Engineer: The surface this minibinder covers is a helical stretch and a nearby loop region on a YCII-related domain-containing protein from Sordariomycetes.

The target sequence is: MATAPRSYEFVLVIPDKPGPEVRAKRLEVRPYHFSDMNPSLKDGWLKMGGGLLNEIPEDDNDANTYDFAGSIMVLVAESKEDAINKIKDDIYVRAGVWDLEKAQVYPFKKGFRFP

The starting binder, 94 residues long, is: MTLKEQLKELGKNAIARKELVKFIQKDMAKLDFPLPSDLPKDPSKYSLSNFNELVAMYDYEIKKGKVSKEDVKAIKKLAAKLIKSGLSSKDDNQ

A model of the two together, with the target as the first chain:
């Protein structure tokens, strides 16, 4: 008997493409990325998003000083493929910031309550 | 000059920047817009870089029609007030 796809939380670790020009592009489009994420948060499928850093920044209040390695996303999807599909049109993908080919995608079982 | 460009120019003055941040934070809160956690809560702590990022997000919300016509009119009026009070930037010496 075939079963219907079920929703599950997935964690995605999405590296940025290398180079200072990619980092500059990330900073340029970051405001639009955050704005585009707001409906996804309100719809409930995006649970968490954040930047991954290579080093702890000296000024924790200025993204222009961050050494970004990529992003982490926690979202609801029906499969690993569906999880990628939900973010494939993100401005970070369209602008050449995220390296989706190198994304690591795992089903995610919550262990602790998030804030 | 576009509203976005006018706000960015005004924000080069720290006093004007603080007032504009106060307005935009309040309006973004009405929209239930979660601002990035690395932006300061205190309007007086905004760097020009922080401010330009905030303005870019706000302008985008305006273009998407999420900000009421009343609030767009209000921030235009605030910008005009700041220009008349001599708080606009004339030159940026670095």
């Amino acid at each position: 008997m075939a079963t219907a796809p079920r929703s599950y939380e997935f964690v995605l670790v999405i590296p940025d493409k290398p180079g200072p020009e990619v980092r500059a592009k990330r900073l340029e489009v970051r405001p639009y990325h955050f704005s585009d994420m707001n409906p996804s948060l309100k719809d409930g499928w995006l649970k968490m998003g954040g930047g991954l850093l290579n080093e702890i920044p000296e000024d924790d209040n200025d993204a222009n000083t961050y050494d970004f390695a990529g992003s982490i996303m926690v979202l609801v999807a029906e499969s690993k493929e569906d999880a990628i599909n939900k973010i494939k049109d993100d401005i970070y993908v369209r602008a050449g910031v995220w390296d989706l080919e190198k994304a690591q995608v795992y089903p995610f079982k919550k262990g602790f309550r998030f804030p | 000059m576009t509203l976005k460009e006018q706000l960015k120019e005004l924000g080069k003055n720290a006093i004007a920047r603080k007032e504009l941040v106060k307005f935009i934070q309040k309006d973004m809160a009405k929209l239930d817009f979660p601002l990035p956690s690395d932006l300061p809560k205190d309007p007086s702590k905004y760097s020009l870089s922080n401010f330009n990022e905030l303005v870019a997000m706000y302008d985008y919300e305006i273009k998407k029609g999420k900000v009421s016509k009343e609030d767009v009119k209000a921030i235009k009026k605030l910008a005009a007030k700041l220009i008349k009070s001599g708080l606009s930037s004339k030159d940026d010496n670095q």

How do they meet?

Analyst: Every structure and outcome here is a computed prediction, with no assay behind it. The binder's third helix lies against target Arg30 through Asp36 and reaches target Asn61 and Asn64. The preceding binder loop meets target Arg30, Phe34, Ser35 and Asn38. Each variant mutates the current lead, initially this starting binder.

Engineer: Should Leu31 to Met with Tyr60 to Phe be considered a gain-of-binding variant?

Analyst: No, it is predicted to lose binding. In the lead, Leu31's backbone hydrogen-bonds to target Lys42, and Tyr60 to target Asp36. Phe lacks tyrosine's hydroxyl, a possible cause, but the variant has no reliable pose to inspect.

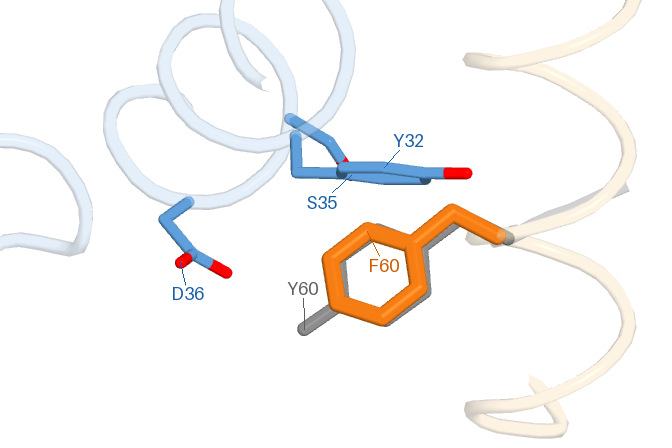
Tyr60 to Phe beside target Tyr32, Ser35 and Asp36, with the old side chain gray, the new one orange and target residues blue. In every panel, a dashed line is a polar contact in that particular model; the text follows the consensus of the predictions, so the two can differ.

Engineer: How does Phe33 to Ile with Leu39 to Phe fare against the current lead?

Analyst: It fares better in the prediction and becomes the lead. Phe33 rests against target Ser35 and Asn38, whereas Ile33 only grazes Asn38. In the same loop, Phe39 brushes target Arg30 where Leu39 has no steady contact. Binder Leu31 also loses its bond to target Lys42, so the contacts don't explain the gain.

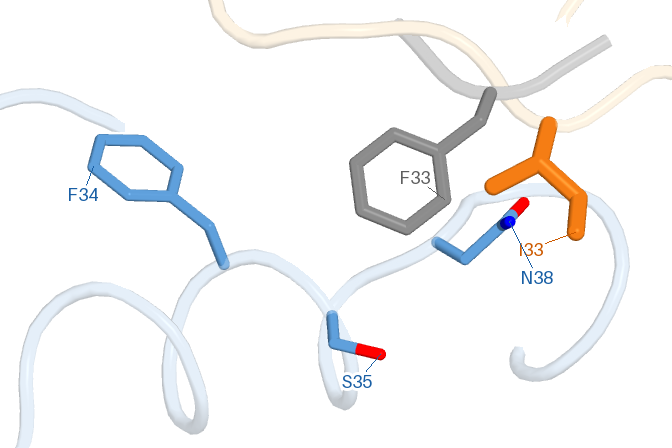
Phe33 to Ile beside target Phe34, Ser35 and Asn38.

Engineer: Tell me whether Asp38 to Tyr with Lys64 to Gln raises, lowers or preserves binding.

Analyst: It lowers predicted binding sharply. In the lead, Asp38 forms a salt bridge with target Arg30, and Lys64 hydrogen-bonds to target Ser35. Neutral tyrosine cannot replace that charge pair, which may matter, though the variant's placement is uncertain.

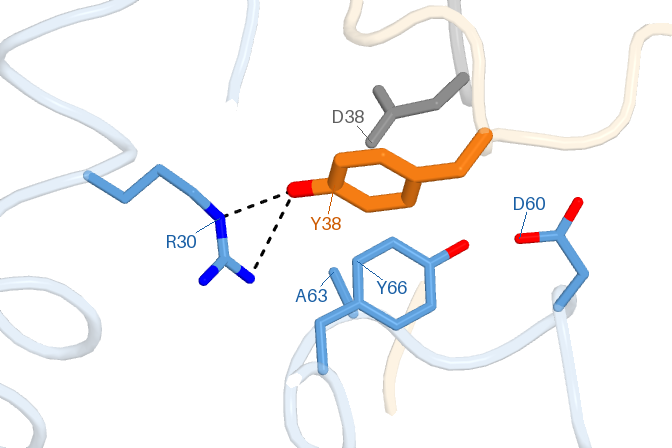
Asp38 to Tyr beside target Arg30, Asp60, Ala63 and Tyr66.

Engineer: What is your verdict on Met57 to Phe with Tyr60 to His: help, hindrance or neither?

Analyst: A predicted hindrance. On the third helix, Phe57 keeps methionine's contacts with target Pro31 and Phe34 and adds Ser35. His60 still lies against target Tyr32 but hydrogen-bonds to Ser35 instead of Asp36. The shorter ring may not reach the better partner.

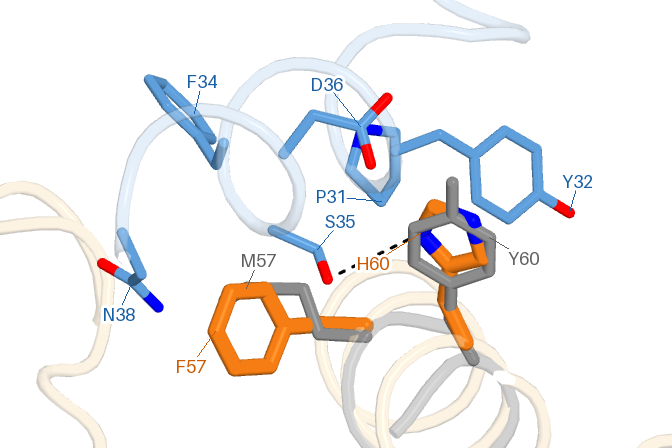
Met57 to Phe and Tyr60 to His beside target Pro31, Tyr32, Phe34, Ser35 and Asp36.

Engineer: Is it true that Lys4 to Glu with Tyr60 to Phe would leave binding unaffected?

Analyst: No, binding is expected to drop. Glu4, on the first helix, loses lysine's hydrogen bond to target Tyr32. Phe60 still covers target Tyr32 and Ser35 but gives up Asp36. Either lost bond could contribute.

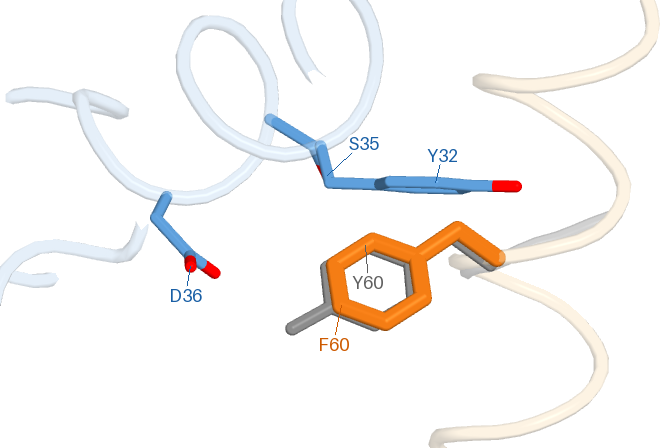
Tyr60 to Phe beside target Tyr32, Ser35 and Asp36.

Engineer: Does Asn50 to Met with Glu61 to Pro count as a gain of binding?

Analyst: No, the computed loss is large, and no dependable pose emerges. In the lead, Asn50 hydrogen-bonds to the backbone of target Asn61, and Glu61 to target Ser35. Both replacements are nonpolar, and proline may also distort the third helix.

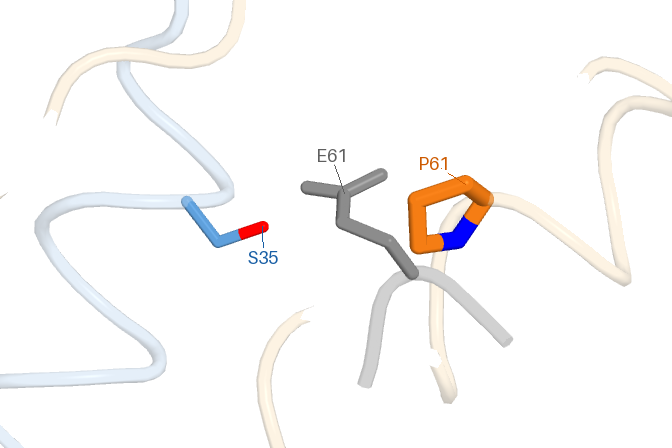
Glu61 to Pro beside target Ser35, with the variant laid onto the earlier design's pose.

Engineer: How does Ile33 to Asp with Ser47 to Pro fare?

Analyst: It is predicted to fare worse. Where Ile33 grazes target Asn38, Asp33 hydrogen-bonds to it and forms a salt bridge with target Lys42. Pro47 adds a faint touch on target Asn61. These contacts don't explain the loss, though polar groups pay for shedding water, which can offset new bonds.

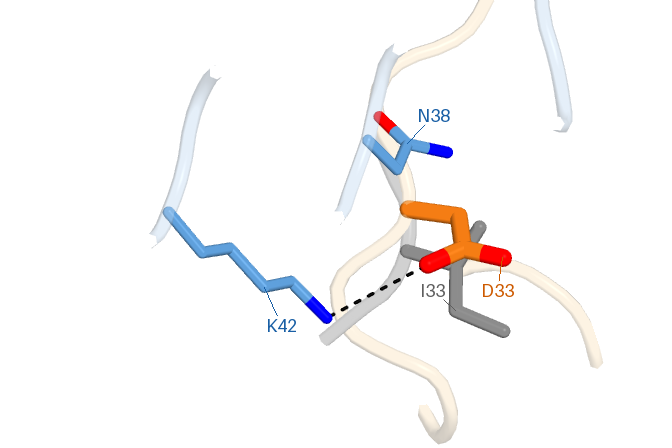
Ile33 to Asp beside target Asn38 and Lys42.

Engineer: Does Glu53 to His with Tyr60 to Trp raise, lower or preserve binding?

Analyst: It lowers modelled binding. His53 packs more widely but trades glutamate's salt bridge with target Arg30 for a hydrogen bond, and binder Asp38 loses its bridge too. Trp60 keeps the bond to target Asp36 but leaves Ser35. Depriving the arginine of both acidic partners is a plausible cost.

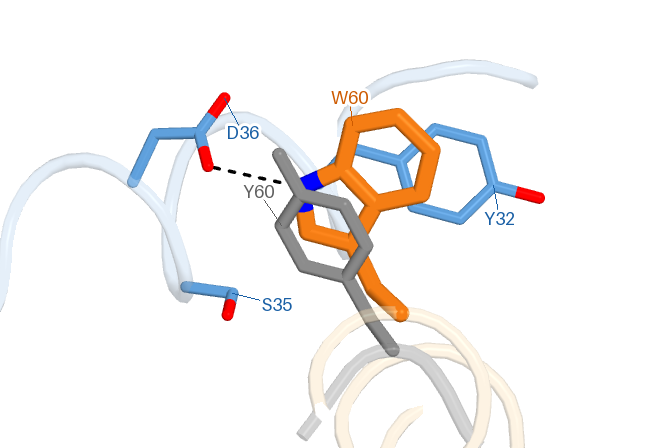
Tyr60 to Trp beside target Tyr32, Ser35 and Asp36.

Engineer: Is Gln25 to Arg with Pro34 to Ile a help, a hindrance or neither?

Analyst: A predicted help, and both are carried forward. Position 25, on the second helix, makes no steady contact either way. Loop residue Pro34 skims target Asn38 and Pro39, while Ile34 packs against target Leu41 and forms a backbone hydrogen bond to Asn38. Unlike proline, isoleucine has a backbone NH to donate. These gains may outweigh the bonds lost from binder Ser49 and Asn50.

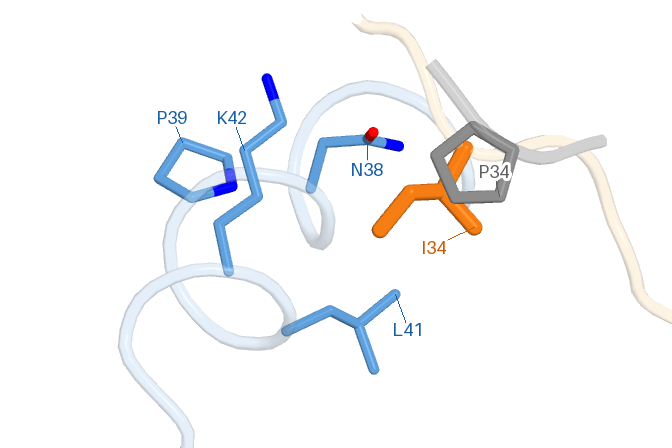
Pro34 to Ile beside target Asn38, Pro39, Leu41 and Lys42.

Engineer: Would Leu7 to Ile with Glu9 to Gln leave binding unaffected?

Analyst: Yes, predicted binding is essentially unaffected, and the lead stays. Both sit on the first helix, without lasting target contact before or after.

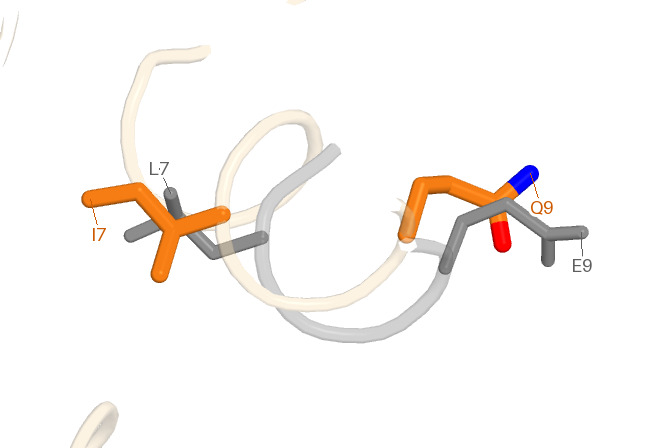
Leu7 to Ile and Glu9 to Gln, with no target residue close enough to draw.

Engineer: Should Glu9 to Gln with Ser88 to Gly be considered a gain-of-binding variant?

Analyst: No, the computed effect is neutral, so neither is kept. Like position 9, loop position 88 has no steady target partner with either residue.

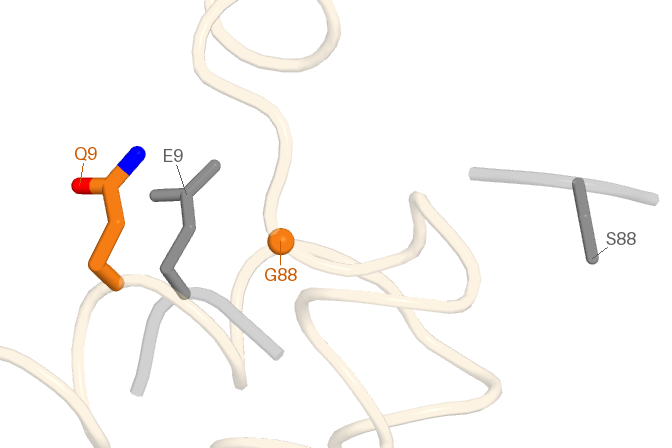
Glu9 to Gln and Ser88 to Gly, with no target residue close enough to draw.

Engineer: How does Lys4 to Gln with Leu31 to Ala compare with the current lead?

Analyst: It is predicted to fare better and takes over. Before and after, position 4 only grazes target Tyr32, and position 31 target Lys42. Elsewhere, binder Phe39 settles against target Phe34, and binder Met57 and Lys64 gain contacts with target Ser35, while binder Asp32 stops packing against Lys42. The benefit may therefore be indirect.

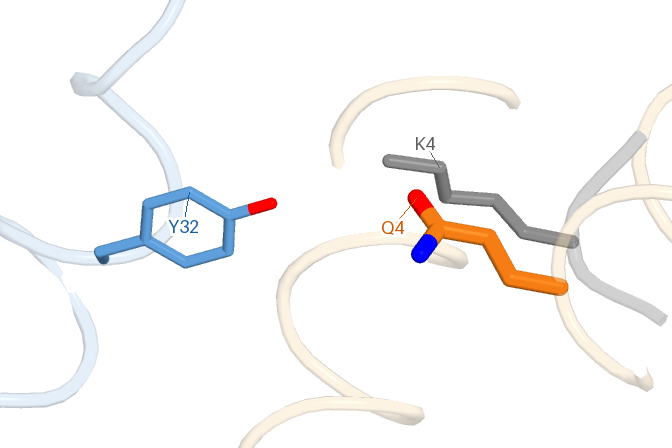
Lys4 to Gln beside target Tyr32.

Engineer: Indicate whether Glu53 to Lys with Met57 to Lys raises, lowers or preserves binding.

Analyst: It greatly lowers predicted binding, leaving no trustworthy pose. In the lead, Glu53 pairs with target Arg30, and Met57 covers target Pro31, Phe34 and Ser35. The lysines would probably put positive charge beside an arginine and on a largely nonpolar patch.

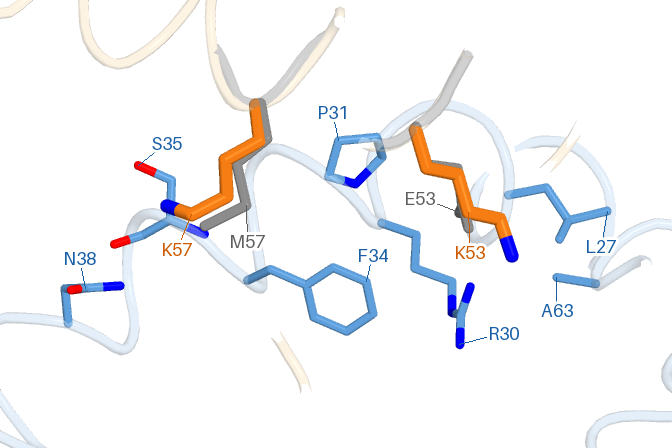
Glu53 to Lys and Met57 to Lys, laid onto the earlier design's pose, beside target Arg30, Pro31, Phe34 and Ser35.

Engineer: Your verdict on Ile34 to Tyr with Glu61 to Asn?

Analyst: A large predicted hindrance. Tyr34 merely brushes target Asn38, losing isoleucine's backbone bond there and its packing against target Leu41 and Lys42. Binder Phe39 also leaves target Phe34. Position 61 keeps its bond to target Ser35, so a poor fit of the bulky ring seems the likelier cause.

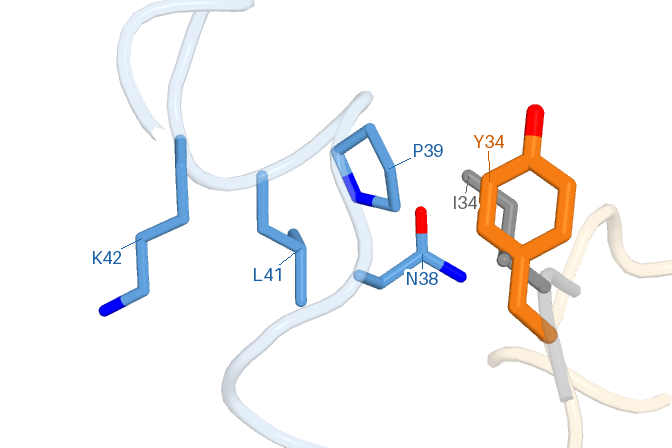
Ile34 to Tyr beside target Asn38, Pro39, Leu41 and Lys42.

Engineer: Is it true that Glu19 to Leu with Glu53 to Asp would leave binding unaffected?

Analyst: No, binding is expected to rise, and this becomes the lead. Position 19, on the second helix, has no steady contact either way. Asp53, like glutamate, pairs with target Arg30 and rests on Pro31. The shorter acid may have less flexibility to lose, but the unchanged contacts don't say which mutation helps.

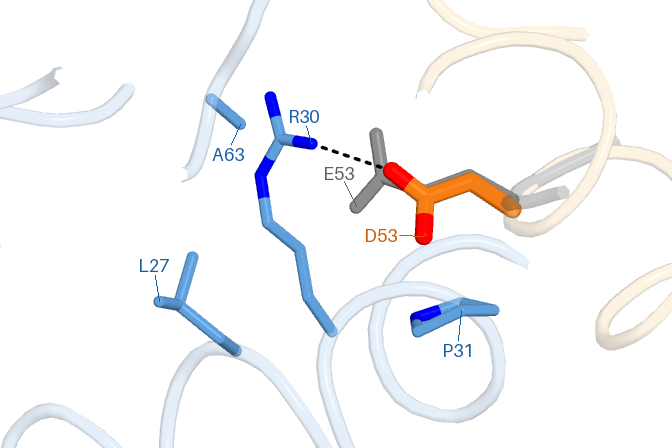
Glu53 to Asp beside target Leu27, Arg30, Pro31 and Ala63.

Engineer: Is Ile34 to Arg with Asp38 to His a gain-of-binding variant?

Analyst: No, it loses predicted binding. Arg34 retains target Asn38 and Leu41 but not Lys42, whose charge it shares. His38 gives up the salt bridge with target Arg30 and lies against target Phe34, which binder Phe39 leaves. Either change in charge could hurt.

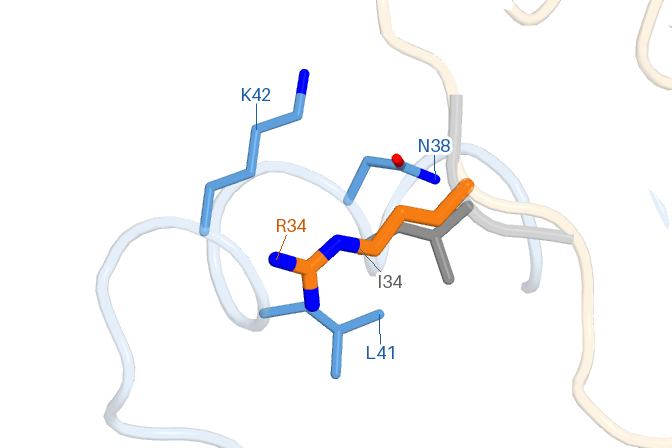
Ile34 to Arg beside target Asn38, Leu41 and Lys42.

Engineer: How does Ile34 to Leu with Ser49 to Ile fare?

Analyst: Far worse, as modelled. Leu34 holds target Asn38 and Leu41 but loses Lys42. On the third helix, Ile49 trades serine's hydrogen bond to target Asp62 for packing against target Asn64. Binder Phe39, Ser47 and Lys64 lose contacts too, suggesting that the disturbance spreads across the interface.

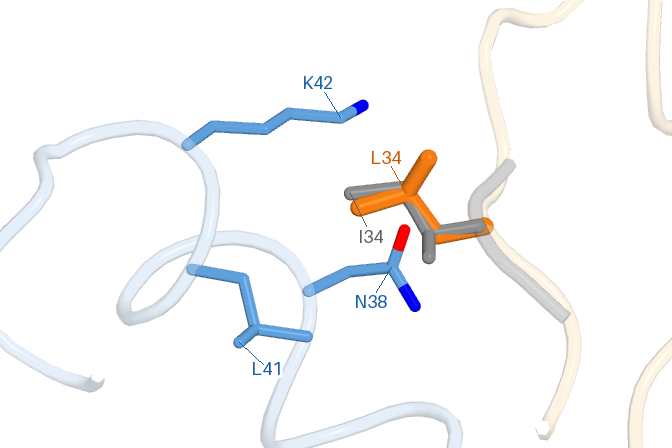
Ile34 to Leu beside target Asn38, Leu41 and Lys42.

Engineer: Does Phe39 to Asn with Glu61 to Gln raise, lower or preserve binding?

Analyst: It lowers computed binding steeply. Asn39 loses the ring's contact with target Phe34, and Gln61 the hydrogen bond to target Ser35. The pose shifts, and binder Ser49, Asp53 and Met57 each lose a contact, so one or both original residues may help seat the binder.

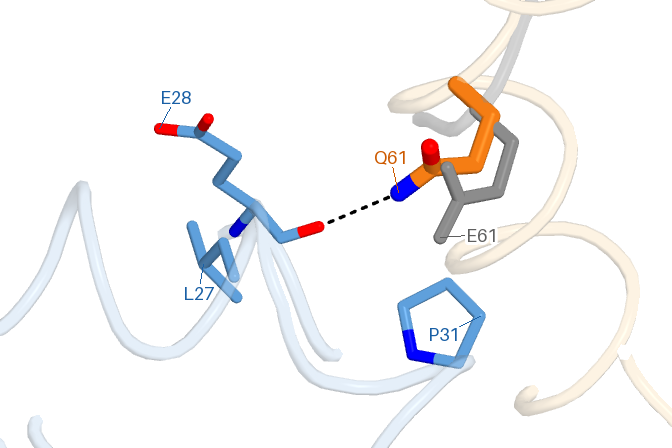
Glu61 to Gln, with the old binder laid onto the new pose, beside target Leu27, Glu28 and Pro31.

Engineer: And Ile33 to Gln with Ile34 to Tyr: help, hindrance or neither?

Analyst: A major hindrance in the prediction. Gln33 turns a light touch on target Asn38 into a hydrogen bond. Tyr34 leans on that residue but loses the backbone bond and the packing against target Leu41 and Lys42. Binder Asp32's salt bridge to Lys42 and Phe39's contact with target Phe34 also go. Tyrosine again seems to unsettle this loop.

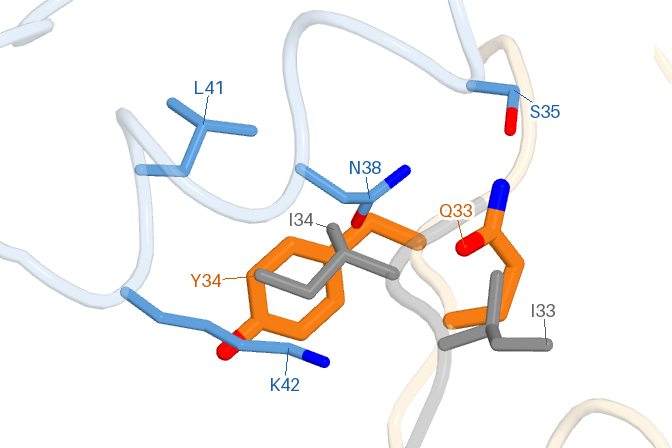
Ile33 to Gln and Ile34 to Tyr beside target Ser35, Asn38, Leu41 and Lys42.

Engineer: Which design is best overall?

Analyst: The one carrying Lys4 to Gln, Glu19 to Leu, Gln25 to Arg, Leu31 to Ala, Phe33 to Ile, Pro34 to Ile, Leu39 to Phe and Glu53 to Asp. It is predicted to bind far better than the start, with a confidently modelled interface.

Its sequence is: MTLQEQLKELGKNAIARKLLVKFIRKDMAKADIILPSDFPKDPSKYSLSNFNDLVAMYDYEIKKGKVSKEDVKAIKKLAAKLIKSGLSSKDDNQ

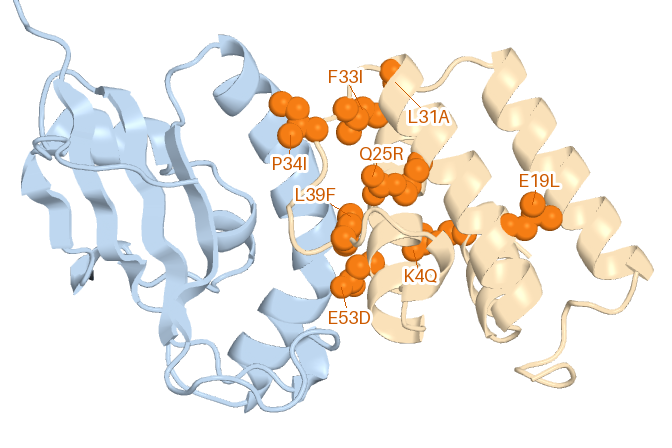
The whole final complex, with the target pale blue, the binder pale orange and side chains that differ from the start as orange spheres.

Engineer: What does this target want from a binder?

Analyst: The mutations come in pairs, so single-position preferences are inferences. The predictions favor acids at binder positions 38 and 53 for target Arg30, and nonpolar cover over target Pro31 and Phe34 from binder Pro36, Phe39, Ala56 and Met57. They favor tyrosine at 60, which both lies against target Tyr32 and bonds to Asp36, and isoleucine at 34, which engages target Asn38, Leu41 and Lys42. Around these they favor polar partners: binder Glu61 and Lys64 for target Ser35, binder Asp32 for target Lys42, and binder Ser47 and Ser49 for target Asn61 and Asp62.

They disfavor variants that remove either acid facing the arginine, put lysines at 53 and 57, place proline in the third helix, or replace binder Ile34, Phe39, Ser49, Tyr60 or Glu61, even when the exchange looks conservative or adds a contact elsewhere.